# Editing a nanobody against an ArsR family regulator

The target is an ArsR family transcriptional regulator from unclassified Candidatus Bathyarchaeota, with this sequence: MGRRRLVFDYRSWKARVVAMELTSKLGRAIIGRMREKTYITASQLARDLNAPLPTVLYHLTRLRIAGLVEMYRGYGKRFRPVIYYKLSPSEVVIDLGGEKIERGGEGENRDRGGCDRERRGSKL

The starting binder is a nanobody of 114 residues: QVQLVETGGGLVQPGGSLRLSCTASGFTVKHEFLTWYRQAPGKQRELVAVIYPDDGSTNYTDSVRGRFTISRDNTKNMVYLQMNSLKPEDTAVYYCNVLTLRSWGQGTQVTVSS

Predicted complex (target, then binder):
């Protein structure tokens, strides 16, 4: 619909997945191709990028569990069931945990309340 | 809100033609996986026609191949199903859908009877 933004704490395993995929030449190529095609199968990615299918599936699986890629059951050209992949967010933010500056609608201020400054009861 | 609304159904005699329309709102149909399904009384919903997003090619279930044509108009944000040479077995509620939309509209009834 509109832009979708994912925010990950820099210490999270999801932030680590993002960093690893952006470091990988194939990881970047997969993301780039998915920016060009809204829906794509793993086999098409493997053909387009001249890469082994198992390696493409490895990257897609990591991206999916990190929330960057969604899977949809669709139909191939022979109406056989196939899985289509779609890139979920337009933006990924790695939150370094610094002091927050209030901004309307961005939502960066809350995990489980850890370092938030409440007037009462918070440690310093 | 994301919505697909089907129109254009009706009663026709065998051998007749109808054109179904699907109006999309809240998203654009360009580059979407576009489908028409149908559901006859007492039967499961079945795929009828598709436009693939990768190359814009079309495909049809065997029972309608050569008689039905799926198309889209990106300027009007609409999807169409042209149905020619209609048969009694084409009687069903017809639905359009996109791959990411998990809900169904009300559909449009097509009835082919003599």
């Amino acid at each position: 619909m509109g832009r979708r933004r994912l925010v990950f704490d820099y210490r999270s395993w999801k932030a680590r997945v993002v960093a690893m995929e952006l470091t990988s030449k194939l990881g970047r190529a997969i993301i780039g191709r998915m920016r060009e095609k809204t829906y794509i199968t793993a086999s098409q990615l493997a053909r387009d990028l001249n890469a082994p299918l198992p390696t493409v599936l490895y990257h897609l699986t990591r991206l999916r569990i990190a929330g960057l890629v969604e899977m949809y059951r669709g139909y191939g050209k022979r109406f056989r069931p196939v899985i289509y992949y779609k890139l979920s967010p337009s933006e990924v933010v790695i939150d370094l945990g610094g002091e927050k500056i209030e901004r309307g609608g961005e939502g960066e201020n809350r995990d489980r309340g850890g370092c938030d400054r409440e007037r009462r009861g918070s440690k310093l | 809100q994301v919505q697909l609304v089907e129109t254009g159904g009706g009663l026709v005699q065998p051998g007749g033609s109808l054109r179904l329309s699907c109006t999309a709102s809240g998203f654009t149909v360009k580059h979407e996986f576009l489908t028409w399904y149908r559901q006859a009384p007492g039967k499961q919903r079945e795929l009828v026609a598709v436009i693939y997003p990768d190359d814009g090619s079309t495909n049809y279930t065997d029972s309608v191949r050569g008689r039905f044509t799926i198309s889209r108009d990106n300027t009007k944000n609409m999807v169409y199903l042209q149905m020619n040479s209609l048969k009694p077995e084409d009687t069903a509620v017809y639905y359009c859908n996109v791959l990411t939309l998990r809900s169904w509209g009300q559909g449009t009834q097509v009835t082919v009877s003599s």

The site lies mainly on the target's strands and loops. It offers aromatic side chains (Y39, Y72, Y75, F79 and Y84) alongside polar and positively charged ones, including T38, K37, K77 and K86. The binder meets it with all three CDR loops and some framework residues. Positions are numbered sequentially along each chain, not by an antibody scheme.

All structures and binding effects here are computed, and none has been measured. Each variant is made from the best design so far, called the reference, and compared with it.

## 1. Y52W and S57G

What is the predicted binding consequence of Y52W with S57G, both in CDR2?

Result: Essentially unaltered binding. The binder's Y52 lies against target G76 and K77 and hydrogen bonds to the G76 backbone. W52 keeps that packing, reaches F79, and hydrogen bonds to Y84 and the Y75 backbone. However, G57 gives up serine's hydrogen bond to target K77, and binder P53 loses contact with target Y39. Gains and losses may cancel, and neither edit is kept.

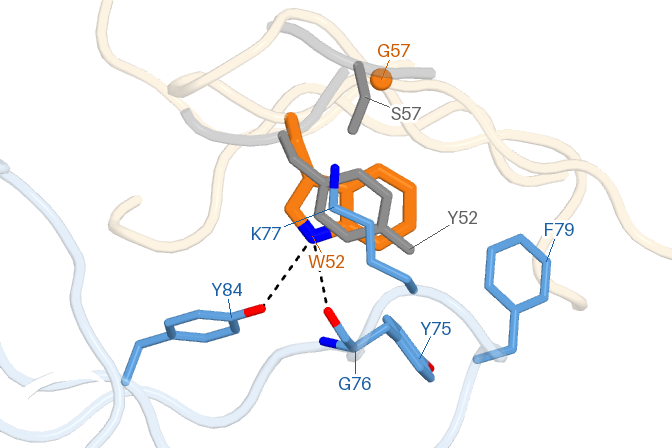
Y52W and S57G near target Y75, G76, K77, F79 and Y84, with old side chains in gray, new ones in orange and target residues in blue. Throughout, dashed lines are the polar contacts of just the one model drawn; a bond that most other predictions lack is treated as absent in the text.

## 2. N59I and R102L

Do N59I in CDR2 and R102L in CDR3 reduce the binder's predicted hold on the target?

Result: Yes, the hold is reduced, and the variant cannot be placed reliably. In the reference, N59 hydrogen bonds to the backbone of target K77 and rests against F79, while R102 only grazes target Y72. Isoleucine's side chain cannot make that hydrogen bond, a plausible cost, though the two edits are not tested separately. Both are dropped.

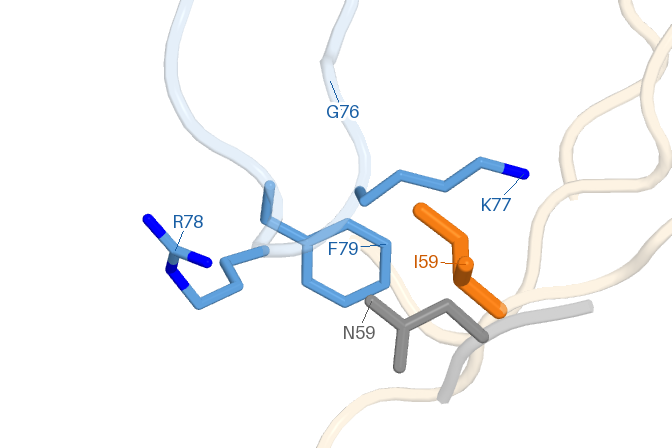
N59I beside target G76, K77, R78 and F79.

## 3. L34V

If L34V in CDR1 were the only difference from the reference, would predicted binding remain the same?

Result: No, it would increase. Neither leucine nor valine has a lasting contact with the target, and binder T100 even loses its contact with target Y39, so the contacts do not explain the gain. The smaller, beta-branched valine may support the neighbouring binding residues better. L34V enters the reference.

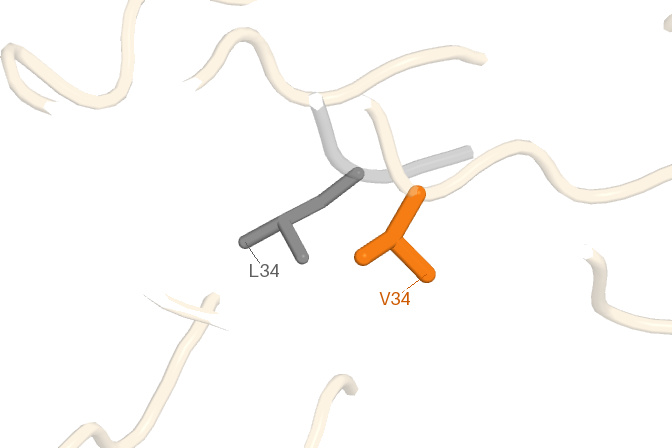
L34V, with no target residue near enough to be drawn.

## 4. E32K

How does the CDR1 variant E32K stack up against the reference on predicted binding?

Result: Far behind it. The binder's E32 lies against target Y39, hydrogen bonds to it and forms a salt bridge with K86. With lysine, no dependable binding arrangement emerges. The likely cause is the loss of the carboxylate that serves both partners, perhaps compounded by a positive charge facing K86. E32 stays.

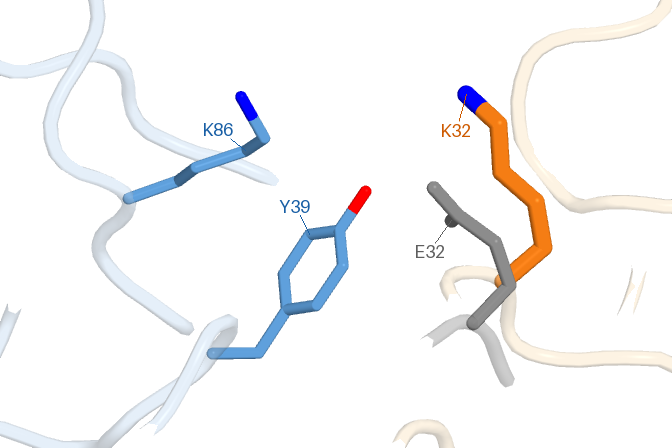
E32K with target Y39 and K86.

## 5. F27W

If we introduce F27W in CDR1, should we expect the binder to improve?

Result: No, expect a decline. F27 only brushes target M1, and tryptophan finds no consistent contact. Meanwhile, binder E32 stops packing against target Y39. Phenylalanine here often helps organise a nanobody's CDR1, so a bulkier ring may disturb the loop. The edit is discarded.

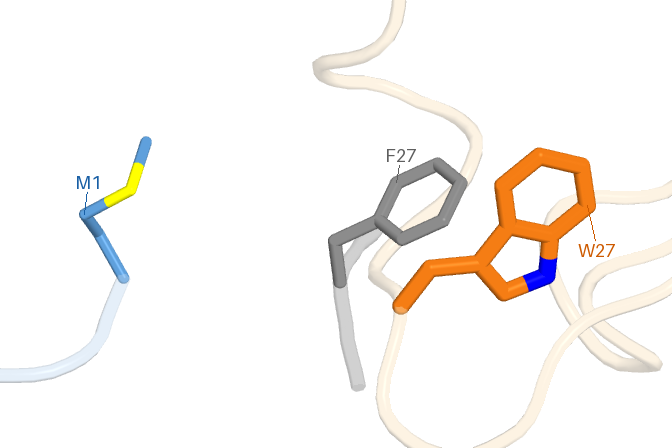
F27W and target M1.

## 6. F33L

With F33L in CDR1, would you call the predicted binder stronger or weaker?

Result: Neither; it is comparable to before. F33 sits against target Y39 and Y84, whereas leucine reaches only Y84. Elsewhere, binder D54 gains hydrogen bonds to target T38 and binder Y52 meets target K77, while binder L99 leaves target G74. An aromatic ring appears dispensable here, but leucine brings no net advantage, so F33 remains.

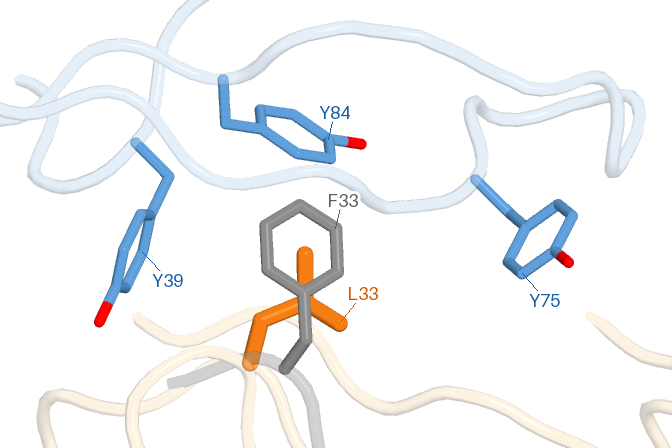
F33L among target Y39, Y75 and Y84.

## 7. T100G

What does T100G in CDR3 mean for predicted binding?

Result: Reduced binding. The binder's T100 rests against target Y72, and glycine leaves only a faint contact. Removing the side chain probably uncovers part of that ring and may also loosen the short CDR3 loop. Threonine is retained.

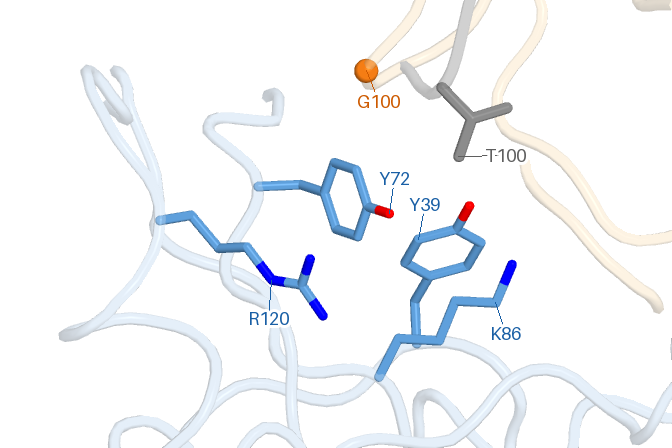
T100G with target Y39, Y72, K86 and R120.

## 8. Y52W and P53R

Do Y52W and P53R, neighbours in CDR2, weaken the modelled hold on the target?

Result: Yes, the hold is greatly reduced, and the binder's placement becomes uncertain. In the reference, Y52 hydrogen bonds to the backbone of target Y75 and G76, and P53 lightly meets Y39. Since W52 is tolerated in variant 1, suspicion falls on P53R, although it is not isolated. Arginine removes proline's backbone constraint and brings positive charge to a lysine-rich site. Neither edit is carried forward.

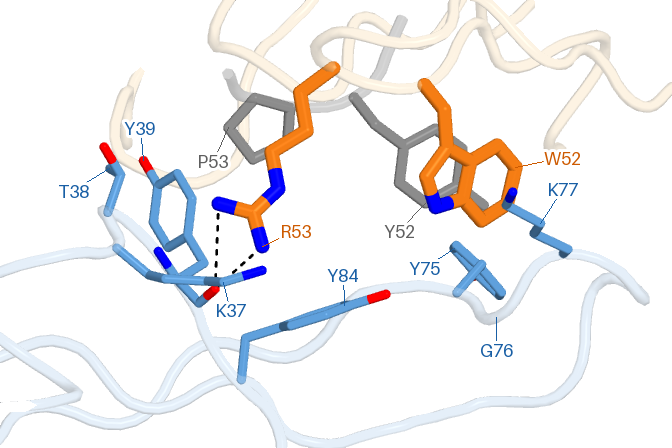
Y52W and P53R near target K37, T38, Y39, Y75, G76, K77 and Y84.

## 9. F27N

If F27N in CDR1 were the only change, would computed binding stay the same?

Result: No, it would decrease. Both side chains just skim target M1, so the contacts offer no explanation. With both larger tryptophan and smaller, polar asparagine faring worse, phenylalanine may be the better fit within the binder's own loop. F27 stays.

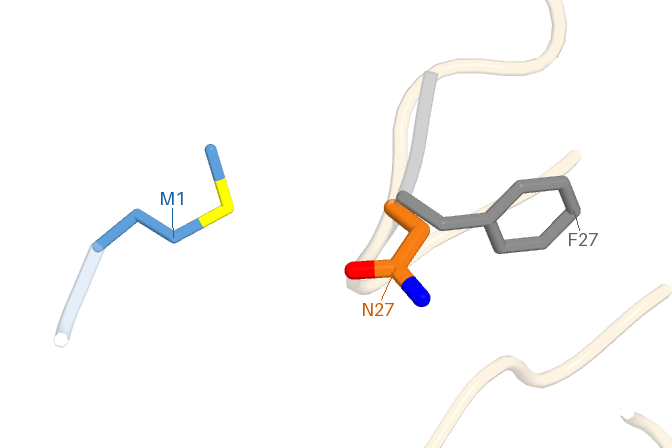
F27N and target M1.

## 10. H31G

How does H31G in CDR1 compare with the reference on predicted binding?

Result: It falls behind. H31 leans on target T38, while glycine scarcely reaches T38 and Y39. The binder also shifts: its F33 trades target Y39 for G74 and Y75, its Y52 meets target G76, and its L99 leaves target G74. Glycine's flexibility may unsettle the loop just beside E32. The edit is not kept.

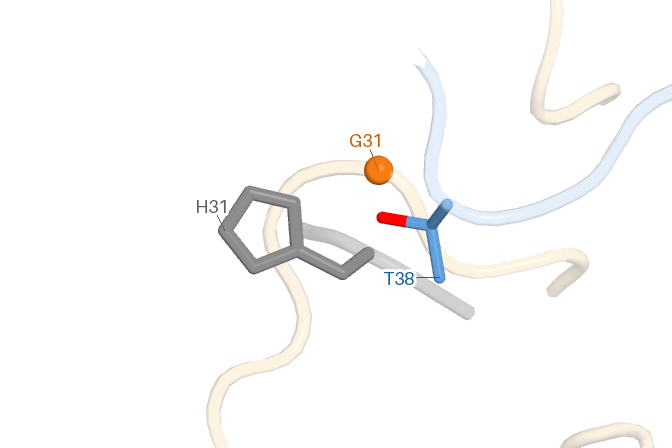
H31G next to target T38.

## 11. H31S

If we introduce H31S at the same CDR1 position, should we expect an improvement?

Result: No, expect no meaningful change. Like glycine, serine gives up histidine's packing against target T38 and makes only glancing contact with T38 and Y39. That packing therefore seems expendable, and glycine's penalty more likely reflects backbone freedom. The reference keeps H31.

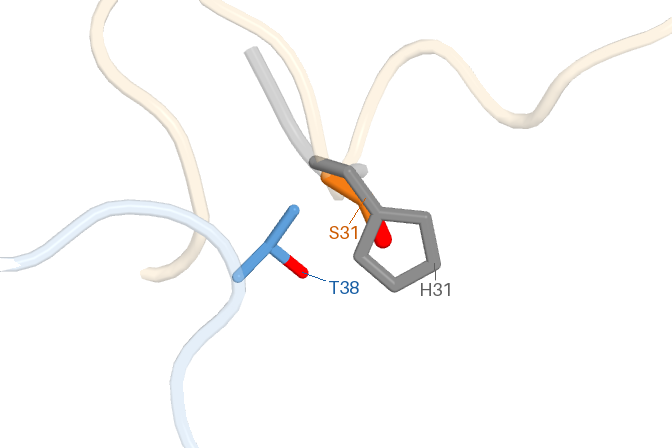
H31S next to target T38.

## 12. R102D

Does R102D in CDR3 make a stronger or weaker binder in the prediction?

Result: Neither; the two are comparable. In this comparison, neither arginine nor aspartate stays in contact with the target, which probably explains why reversing the charge matters so little. This tolerance also hints that N59I is the costlier edit in variant 2, without proving it. R102 remains.

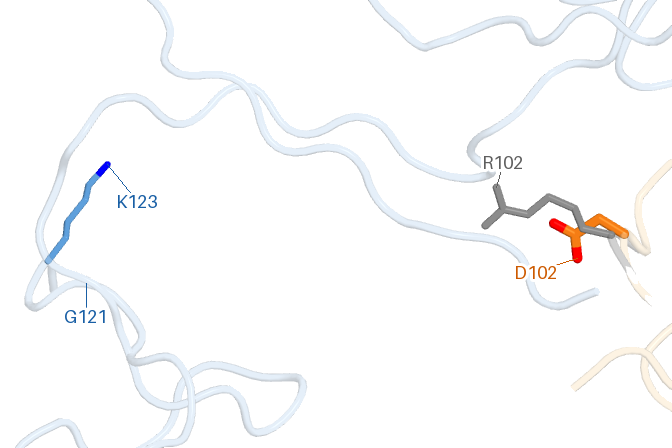
R102D with target G121 and K123.

## 13. E32G

What is the computed effect of E32G in CDR1 on binding?

Result: Sharply reduced binding, with no trustworthy placement on the target. Glycine cannot supply E32's hydrogen bond and packing with target Y39, or its salt bridge with K86. Removal and charge reversal both carry large penalties, suggesting that glutamate's own interactions matter, beyond any repulsion from lysine. E32 is retained.

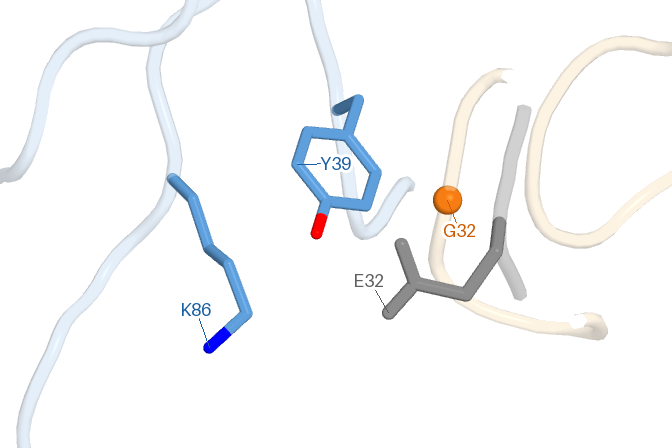
E32G with target Y39 and K86.

## 14. F33I

Does F33I in CDR1 reduce the predicted hold on the target?

Result: No, the hold becomes firmer. Isoleucine preserves phenylalanine's contacts with target Y39 and Y84. Binder L99 gains target Y84 and loses G74, and binder D54 hydrogen bonds to the side chain and backbone of target T38. Those bonds also appear with F33L, which brings no gain, so isoleucine's fit against the two tyrosines is the likelier reason. F33I joins the reference.

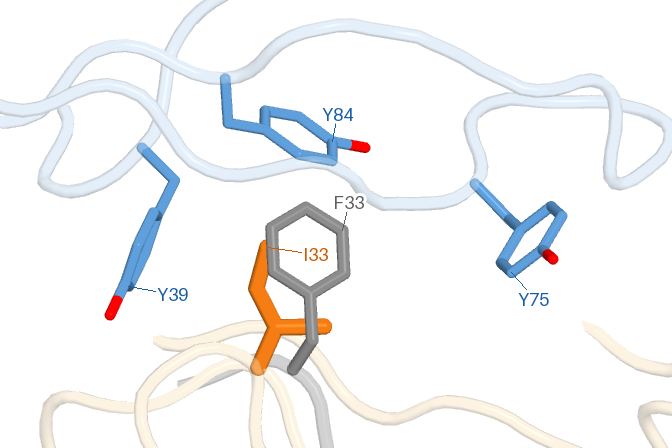
F33I among target Y39, Y75 and Y84.

## 15. V50I and Y52W

If V50I and Y52W in CDR2 were the only differences, would predicted binding remain the same?

Result: No, it would increase. I50 keeps valine's contact with target F79 and offers one more carbon. Position 52 exchanges tyrosine's hydrogen bond to the target Y75 backbone for tryptophan's packing against G76 and K77 and a hydrogen bond to Y84.

Binder D54 swaps its bonds to target T38 for a salt bridge with K37, binder D55 pairs with target K77, and binder H31 settles against target T38. Fuller packing and better charge pairing may both contribute, but neither edit can be credited alone. Both enter the reference.

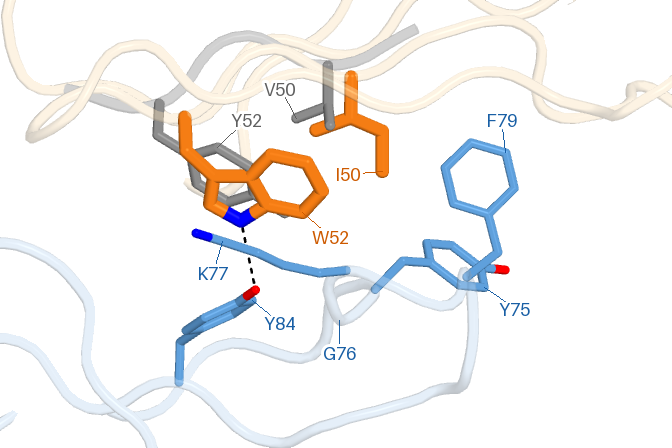
V50I and Y52W near target Y75, G76, K77, F79 and Y84.

## 16. I33L

How does I33L in CDR1 stack up against the reference in modelled binding?

Result: Behind it. Both isomers touch target Y39 and Y84, but their surroundings differ. With leucine, binder H31 loses target T38, and binder E32 no longer packs against target Y39. Binder D54 returns from target K37 to T38, and binder P53 gains target Y39. Isoleucine's branch near the backbone may position the neighbouring residues better, consistent with variants 6 and 14. I33 stays.

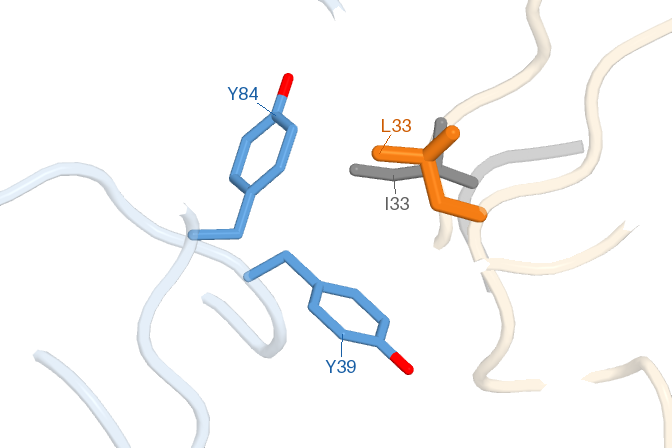
I33L with target Y39 and Y84.

## 17. G26D and L99R

Should we expect G26D in CDR1 and L99R in CDR3 to improve the binder?

Result: No, expect a steep decline. Position 26 has no stable target contact before or after. L99 nestles among target Y39, Y72 and Y84, whereas arginine keeps only Y72. The binder shifts, and its D54 loses the salt bridge to target K37. A charged side chain probably suits this aromatic patch poorly, though replacing G26 could also strain CDR1. Both edits are dropped.

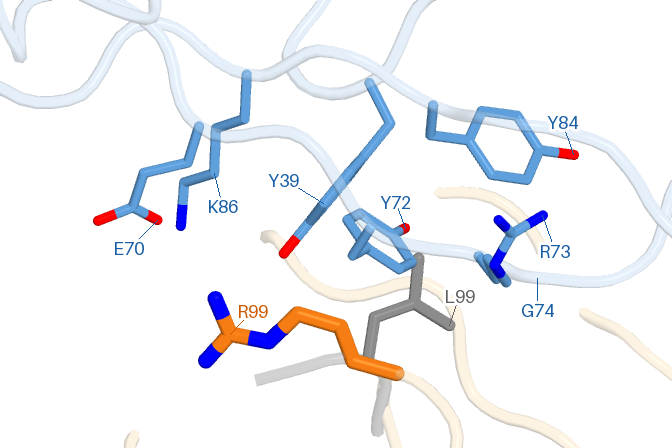
L99R with target Y39, E70, Y72, R73, G74, Y84 and K86.

## 18. D54N and L99M

With D54N in CDR2 and L99M in CDR3, is the predicted binder stronger or weaker?

Result: Weaker. D54 lies against target K37 and forms a salt bridge with it, while neutral asparagine hardly engages it. Methionine keeps leucine's three tyrosine contacts and adds target G74, but binder H31 loses target T38. The missing charge pair is a plausible cause, although methionine's flexibility could contribute. Neither edit is kept.

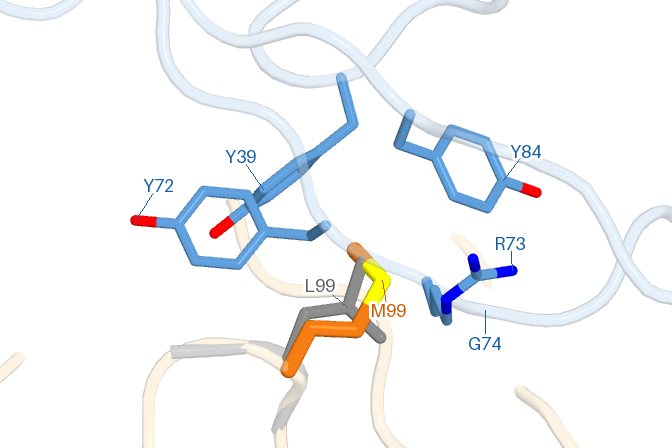
L99M with target Y39, Y72, R73, G74 and Y84.

## The best design

The best design is variant 15, carrying F33I, L34V, V50I and Y52W. Its predicted binding is far better than that of the starting binder, with moderate confidence in the modelled interface.

Its sequence is: QVQLVETGGGLVQPGGSLRLSCTASGFTVKHEIVTWYRQAPGKQRELVAIIWPDDGSTNYTDSVRGRFTISRDNTKNMVYLQMNSLKPEDTAVYYCNVLTLRSWGQGTQVTVSS

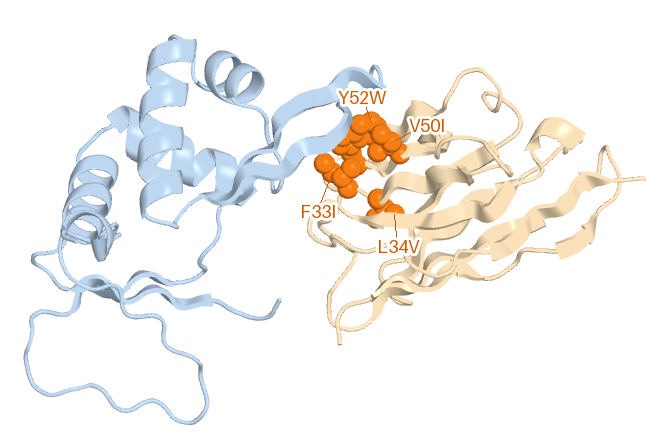
The whole final complex, with the target in pale blue, the binder in pale orange and side chains that differ from the start as orange spheres.

## What this target wants from a binder

The predictions favor hydrophobic side chains against the target's aromatic rings. Binder I33 and L99 cover target Y39 and Y84, L99 and T100 meet target Y72, and L47 and I50 lie against target F79. Shape appears to count, as isoleucine outperforms leucine and phenylalanine at position 33. W52, favored together with I50, adds packing along target G76 and K77 and a hydrogen bond to Y84.

They also favor acidic partners for the target's lysines. The clearest case is binder E32, which engages target K86 and Y39. Binder D54 pairs with target K37 and binder D55 with target K77, which also hydrogen bonds to the binder's S57 and N59. These latter roles are less certain, because none is tested alone.

Away from the main contacts, the predictions favor F27 and V34, while S31 and D102 are tolerated. They argue against replacing E32, using glycine at 31 or 100, and swapping F27 for tryptophan or asparagine. Arginine at 53 or 99 and isoleucine at 59 also look risky, though that evidence comes only from paired edits.